Designing an antibody against a MerR regulatory protein

The surface this antibody covers is mostly helical, with short loops, exposed backbone and small hydrophobic patches among charged side chains. It belongs to the target, a MerR regulatory protein from Actinomycetes.

Target sequence: MTERTRGVFAISVAADMVAMQIQNLRVYERRGLVDPDRTAGGTRLYSPADIDRLHRIRDLLAAGLNLAGIAEVLRLEDRVRRLEGEVERLRGRRTP

Starting antibody Fv: VH: QVQLVQSGAEVKKPGASVKVSCKASGYTFTNYYINWMRQAPGQGLEWMGWIDSQSGETTYADKFQGRVTFTLDTSISTAYMELSRLRSDDTAVYYCARAPRGSLSNEIDKWGQGTLVTVSS VL: DVVMTQSPLSLPVTLGQPASISCRSSQSLENKKGVSLLHWYLQKPGQSPQLLIYLASRRGWGVPDRFSGSGSGTDFTLKISRVEAEDVGVYYCMQGLQSPSTFGQGTKLEIK

The two are predicted to dock like this:
Amino acid sequence: MTERTRGVFAISVAADMVAMQIQNLRVYERRGLVDPDRTAGGTRLYSPADIDRLHRIRDLLAAGLNLAGIAEVLRLEDRVRRLEGEVERLRGRRTP
Amino acid sequence: QVQLVQSGAEVKKPGASVKVSCKASGYTFTNYYINWMRQAPGQGLEWMGWIDSQSGETTYADKFQGRVTFTLDTSISTAYMELSRLRSDDTAVYYCARAPRGSLSNEIDKWGQGTLVTVSS
Amino acid sequence: DVVMTQSPLSLPVTLGQPASISCRSSQSLENKKGVSLLHWYLQKPGQSPQLLIYLASRRGWGVPDRFSGSGSGTDFTLKISRVEAEDVGVYYCMQGLQSPSTFGQGTKLEIK
Repeated sequence: MTERTRGVFAISVAADMVAMQIQNLRVYERRGLVDPDRTAGGTRLYSPADIDRLHRIRDLLAAGLNLAGIAEVLRLEDRVRRLEGEVERLRGRRTP
Repeated sequence: QVQLVQSGAEVKKPGASVKVSCKASGYTFTNYYINWMRQAPGQGLEWMGWIDSQSGETTYADKFQGRVTFTLDTSISTAYMELSRLRSDDTAVYYCARAPRGSLSNEIDKWGQGTLVTVSS
Repeated sequence: DVVMTQSPLSLPVTLGQPASISCRSSQSLENKKGVSLLHWYLQKPGQSPQLLIYLASRRGWGVPDRFSGSGSGTDFTLKISRVEAEDVGVYYCMQGLQSPSTFGQGTKLEIK
């Protein structure tokens, strides 16, 4: 599970994996839509979750959103995911 | 809503030129390439080329090189395709369609309604 | 040019039954990381084409989950798990790896 958020892909690899130009990935990072890990030397490393997010950005663009709107949708989706996880923890399947 | 609205049908004589417009709405125009395709009556789809809506750079399929020109007016979110030296076998429905700018796969995700161009003597 | 070949060219189907359409390319459509740059479109009668599947297997925006794509390299399949009346039309595969982008000749799906 934590492996999905660990950065493993250089930007050139991530770009090929989503069939996008590197410049697109840089724009999305600058706009705060994706936040890859960095090496000590500053090299970007994308995780499997980051690849999923890049595909999500593409889907939201296709729906007609601009990058500002996409940022808000992603923020809300992240919040919903967090809240759903909190509900599951509070429901506690069984007390340990 | 994302829309690509094309100019109306045209009837042309052999040797003439036609210019089809494609007005985009409901999205950021400069985030997409504009592709042009055509479909002869009862036939399949043929790709003619694309234009980068931000830079104005063009790629033309070899078959149309020298006869087709793509242009933009970004101030009104509009792309144009001009096909010259028309022949009867250019009779087709012409489509504009968008793919994400910077895509390496040209996944076209929205098409205009099409413009019938009829070339007859 | 990359030649895209579809089969069958005509596909009569009973409502509620599955359908399967094949597309073959004359050369591999994989990029350097093994992603196949193959897309599927539906052109309903009297309409312009609409995207169904991109990158061989990803559903486009708003596309029902009864549509699925599979395959890689040179051989690809579009499946409809249960055909509905609205699925009638001509299905095209398209490659986006090389210029010019090229389409298959189309598969006409009809309700019999």

Residues are numbered sequentially along each chain, not by an antibody convention. All structures and binding outcomes here are computer predictions, not measurements. Each mutant is compared with its parent, the best design so far.

1. Problem: Heavy-chain G102 makes a backbone-to-backbone hydrogen bond with target Q21. Is G to R at position 102 a help, a hindrance, or neither? Solution: A large hindrance to predicted binding. The antibody cannot be placed reliably, perhaps because arginine is too bulky for such a close approach.

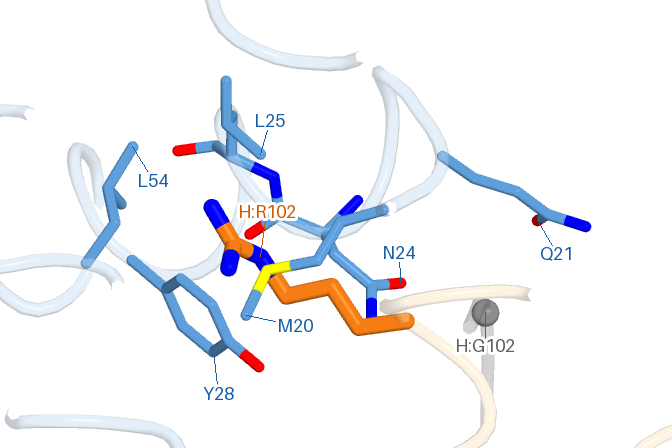
Heavy-chain G to R at position 102, overlaid on the parent's pose, with the old residue gray, the new orange, and target residues including Q21, N24 and Y28 blue. The close-ups each come from a single predicted structure, whose polar contacts are dashed; the discussion ignores those that don't recur across predictions.

2. Problem: Heavy-chain G26 and Y27 graze target G64. Would G to Q at position 26 with Y to T at position 27 improve the binder? Solution: Probably not; it looks worse. Neither new residue keeps a steady contact. Heavy-chain D109 now rests against target A62, but heavy-chain Y32 loses its hydrogen bond to that residue's backbone, which may explain the decline.

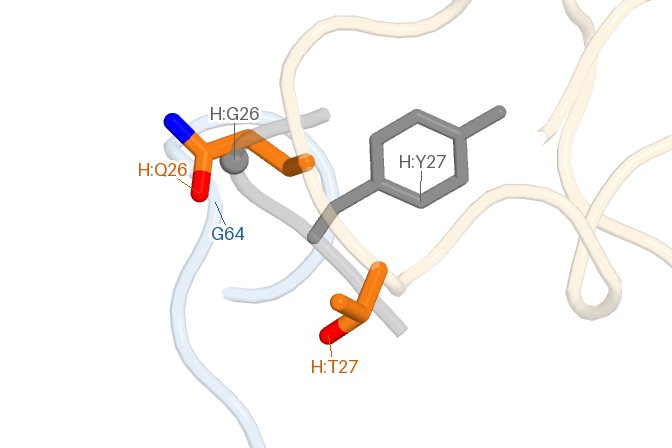
Heavy-chain G to Q at position 26 and Y to T at position 27, with target G64.

3. Problem: Heavy-chain G102 bonds to target Q21, and heavy-chain D109 brushes target A62. Does G to L at position 102 with D to E at position 109 outperform the parent? Solution: No, it is predicted to do far worse, with no dependable binding arrangement. Crowding at 102 is again plausible, though either change could contribute.

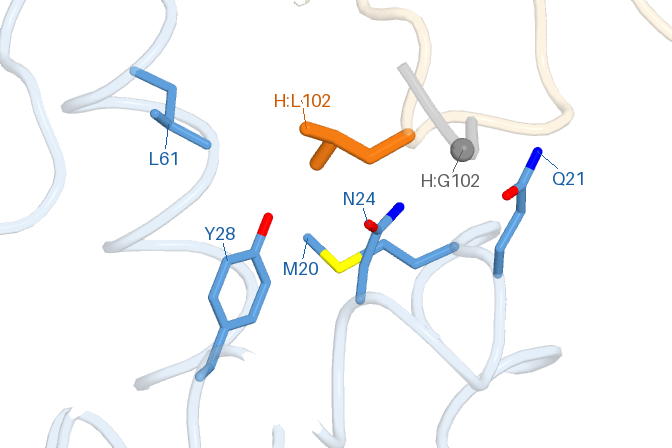
Heavy-chain G to L at position 102, near target M20, Q21, N24 and Y28.

4. Problem: Heavy-chain Y33 grazes target Q21, while heavy-chain E57 has no steady partner. Does Y to F at position 33 with E to D at position 57 tighten or loosen binding? Solution: Modelled binding is looser. Neither replacement engages the target, and heavy-chain Y32 again loses its bond to target A62, suggesting an indirect disturbance of its loop.

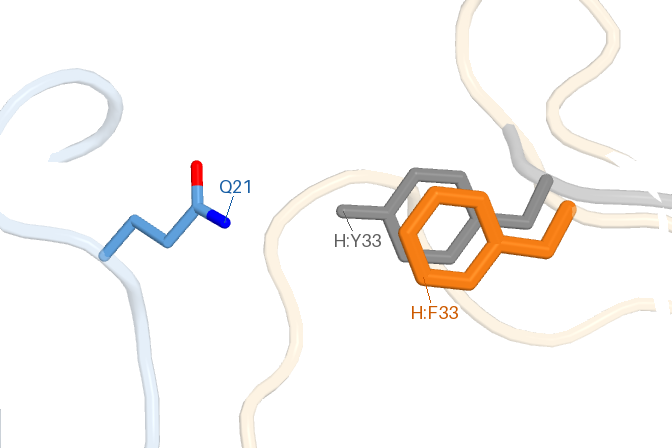
Heavy-chain Y to F at position 33, with target Q21.

5. Problem: Heavy-chain S55 makes no lasting target contact. What is your verdict on S to N at position 55: help, hindrance, or neither? Solution: Neither, in the prediction, so the parent stays. Asparagine finds no partner either, which probably explains the tie.

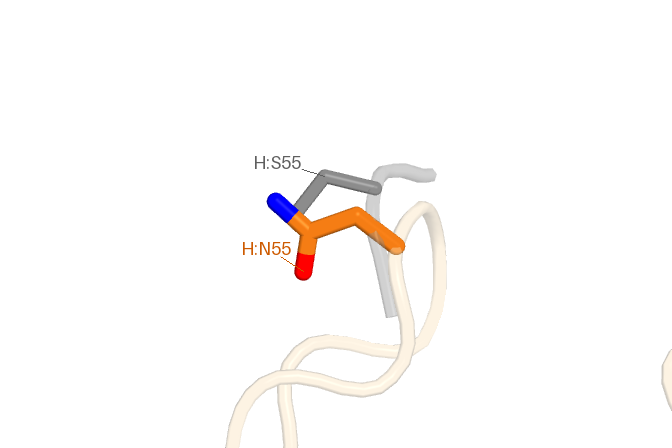
Heavy-chain S to N at position 55, with no target residue close enough to draw.

6. Problem: Heavy-chain Q54 has no steady contact, and light-chain V35 rests against target M17. Would Q to K at position 54 with V to I at position 35 make a better binder? Solution: Probably not; the prediction is worse and the antibody's placement uncertain. That leaves no contacts to show which change is responsible.

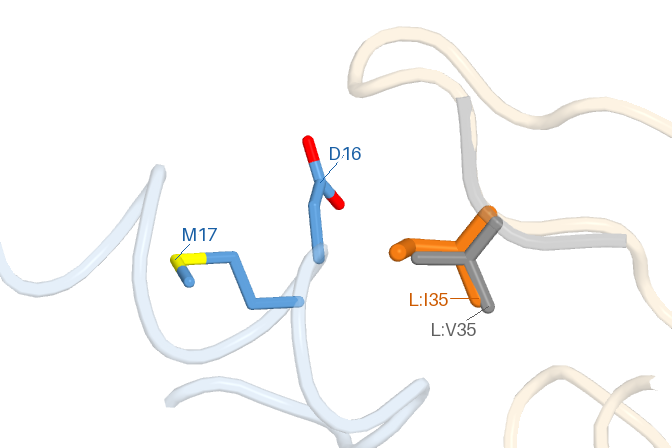
Light-chain V to I at position 35, with target D16 and M17.

7. Problem: Light-chain Y54, a framework residue, lies against target R58 and hydrogen-bonds to target D59. Is it fair to say that Y to L at position 54 outperforms the parent? Solution: Yes, predicted binding improves, and this mutant becomes the parent. Leucine keeps the packing but gives up the hydrogen bond, and light-chain R58 now sits near the similarly positive target R58. These contacts do not explain the gain, though a smaller nonpolar side chain may fit more comfortably.

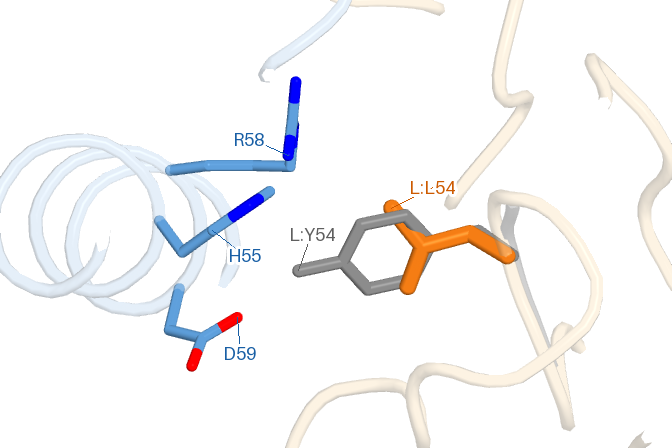
Light-chain Y to L at position 54, with target H55, R58 and D59.

8. Problem: Heavy-chain L104 nestles against target A19, M20 and Q21, bonding backbone to backbone with A19. Light-chain R58 touches and hydrogen-bonds to target H55, close to target R58. Does L to Y at position 104 with R to F at position 58 bind more tightly or more loosely? Solution: Far more loosely, by prediction, with no trustworthy placement. Tyrosine may crowd its site, and phenylalanine cannot make arginine's hydrogen bond, but the effects cannot be separated.

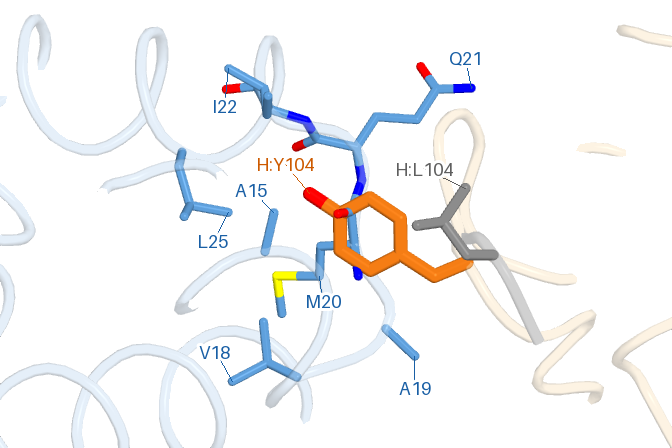
Heavy-chain L to Y at position 104, overlaid on the parent's pose near target A19, M20 and Q21.

9. Problem: Heavy-chain S55 has no steady partner, while light-chain K33 leans on target V13 and D16. Is S to N at position 55 with K to Q at position 33 a help, a hindrance, or neither? Solution: A large predicted help, and both changes carry forward. Heavy-chain N55 remains unengaged, while light-chain Q33 keeps both contacts and adds target M17. Since the serine change alone is neutral in mutant 5, glutamine probably deserves the credit. Its shorter, uncharged side chain may suit this partly hydrophobic patch.

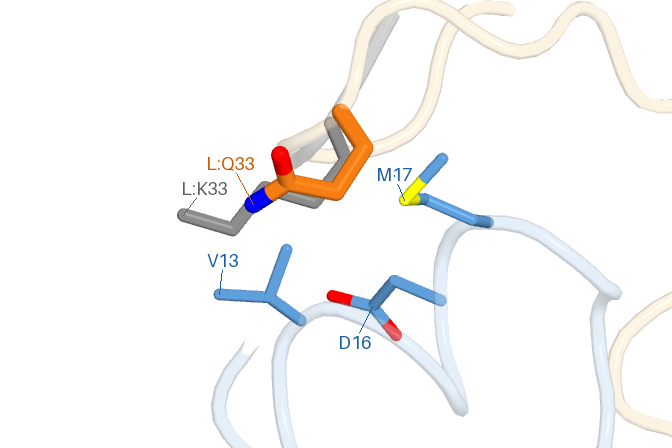
Light-chain K to Q at position 33, with target V13, D16 and M17.

10. Problem: Heavy-chain I108 has no stable contact with the target. Would I to L at position 108 improve the binder? Solution: Probably not; predicted binding is about the same, and the parent stays. Leucine is equally unengaged. Light-chain R58 is no longer close to target R58, without evident benefit.

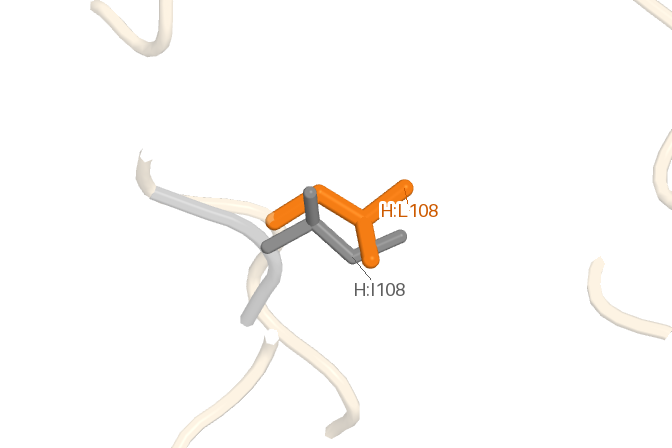
Heavy-chain I to L at position 108, with no target residue near enough to show.

11. Problem: Heavy-chain G102 bonds to target Q21, and light-chain W61 covers target A63. Does G to A at position 102 with W to Q at position 61 outperform the parent? Solution: No, it is predicted to underperform. Both contacts survive, alanine also touches target N24, and the two R58 side chains separate. The backbone bond from heavy-chain R101 switches from target N24 to Q21. Even a methyl group may nudge this loop, although losing tryptophan's broad surface could also be the cause.

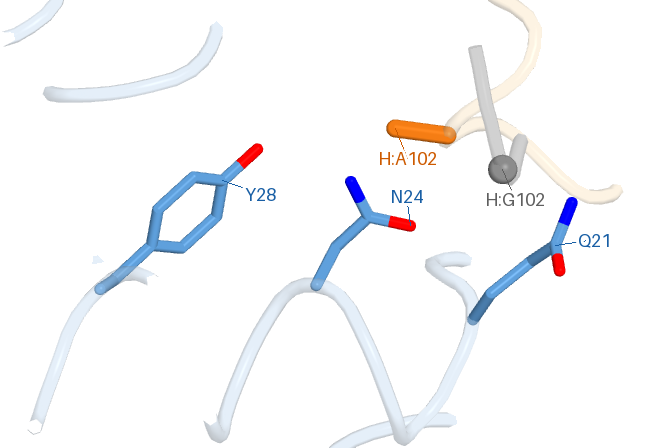
Heavy-chain G to A at position 102, with target Q21, N24 and Y28.

12. Problem: Heavy-chain Y33 skims target Q21, and heavy-chain P100 has no steady contact. Does Y to N at position 33 with P to L at position 100 tighten or loosen binding? Solution: Computed binding tightens, and both changes join the parent. Asparagine has no lasting partner, while leucine lightly touches target M20, N24, Y28 and L61. Reaching this largely hydrophobic patch may help, but neither change is tested alone.

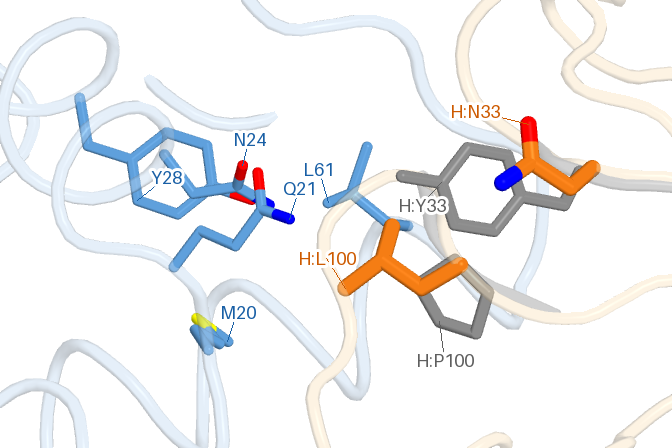
Heavy-chain P to L at position 100 and Y to N at position 33, with target M20, Q21, N24, Y28 and L61.

13. Problem: Light-chain L55 sits against target A19. Does L to F at position 55 help, hinder, or do neither? Solution: Neither, in the model, so leucine stays. The ring keeps A19 and reaches target R58, and heavy-chain L100 settles against target M20. However, light-chain L54 loses its contact with target R58, so gains and losses may cancel.

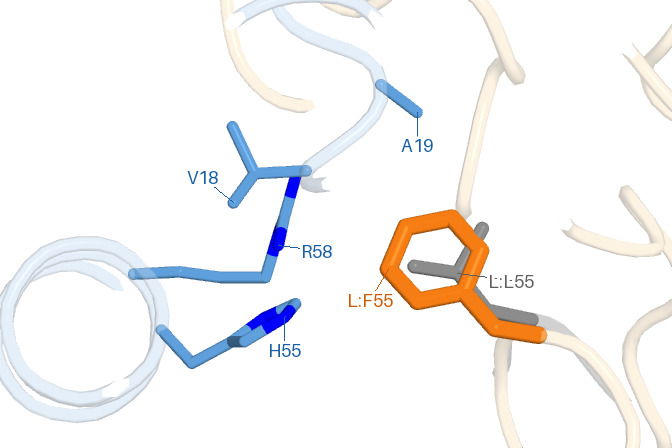
Light-chain L to F at position 55, with target V18, A19, H55 and R58.

14. Problem: Heavy-chain L104 holds target A19, M20 and Q21, and light-chain L54 touches target R58. Would L to Y at position 104 with L to Y at position 54 make a better binder? Solution: Probably not; it looks worse. Heavy-chain Y104 trades target Q21 for packing and a hydrogen bond with D16, and light-chain Y54 regains its bond to target D59. Heavy-chain S103 adds bonds to target A19 and R58, and heavy-chain L100 presses on target L61. Despite these additions, undoing the change from mutant 7 probably costs something, and the ring at 104 may too.

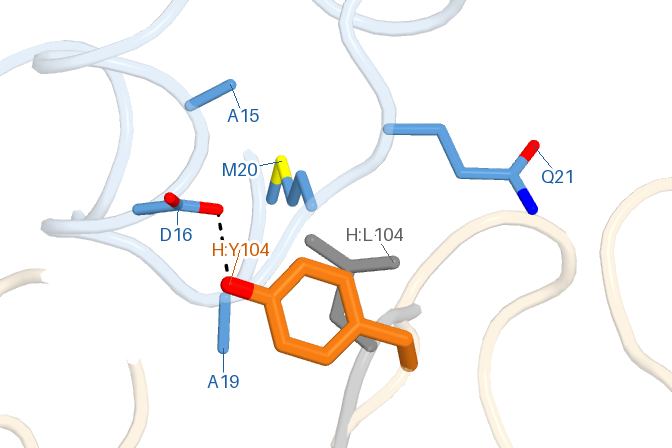
Heavy-chain L to Y at position 104, near target D16, A19, M20 and Q21.

15. Problem: Heavy-chain S103 only brushes target A19. Does S to M at position 103 outperform the parent? Solution: No, predicted binding is far worse. Methionine meets target M20, heavy-chain L100 meets target L61, light-chain N31 rests on target D16, and the heavy-chain G102 backbone bonds to target N24. These gains do not explain the loss; a long side chain may strain the loop.

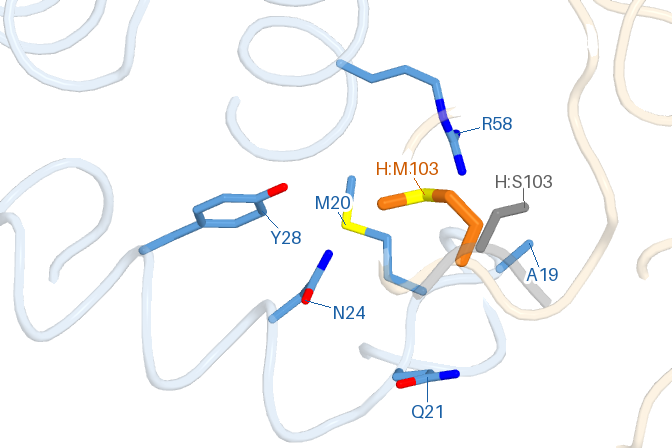
Heavy-chain S to M at position 103, near target A19, M20, N24 and R58.

16. Problem: Heavy-chain L104 bonds to the backbone of target A19 and lies against A19, M20 and Q21. Does L to F at position 104 bind more tightly or more loosely? Solution: More loosely, the model predicts. Those contacts persist, and heavy-chain S103 adds a bond to the target A19 backbone, so no lost contact explains it. Together with the tyrosine mutants, this suggests that an aromatic ring fits less well than leucine.

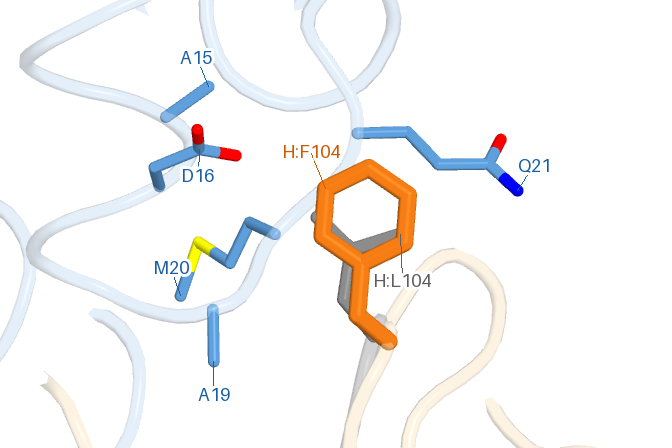
Heavy-chain L to F at position 104, near target A19, M20 and Q21.

The best design is mutant 12, predicted to bind far better than the start, with a confidently modelled interface. Its heavy-chain changes are Y to N at position 33, S to N at position 55 and P to L at position 100. Its light-chain changes are K to Q at position 33 and Y to L at position 54.

Final sequence: VH: QVQLVQSGAEVKKPGASVKVSCKASGYTFTNYNINWMRQAPGQGLEWMGWIDSQNGETTYADKFQGRVTFTLDTSISTAYMELSRLRSDDTAVYYCARALRGSLSNEIDKWGQGTLVTVSS VL: DVVMTQSPLSLPVTLGQPASISCRSSQSLENKQGVSLLHWYLQKPGQSPQLLILLASRRGWGVPDRFSGSGSGTDFTLKISRVEAEDVGVYYCMQGLQSPSTFGQGTKLEIK

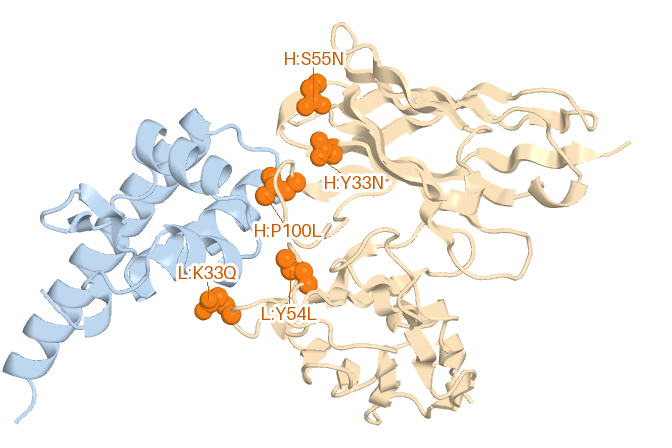
The final complex, with the target pale blue, the binder pale orange, and side chains that differ from the start as orange spheres.

What does this target want? The predictions favor a heavy-chain loop whose backbone, at R101, G102 and L104, bonds to target N24, Q21 and A19. It does best with glycine at 102, a small serine at 103 and leucine at 104, and benefits from heavy-chain L100 paired with N33. Heavy-chain Y32 and R98 supply hydrogen bonds to the target backbone around A62, and acidic heavy-chain E107 forms a salt bridge with target R58.

Among light-chain residues, the predictions favor neutral Q33 against target V13, D16 and M17, and aliphatic L54 against target R58. Light-chain position 55 accepts leucine or phenylalanine over target A19. Light-chain V35, R58 and W61, against target M17, H55 and A63, seem worth keeping, although they are only tested alongside other changes. The predictions argue against adding bulk at heavy-chain positions 102 to 104, disturbing the bond from heavy-chain Y32 to target A62, or assuming that extra contacts mean tighter binding.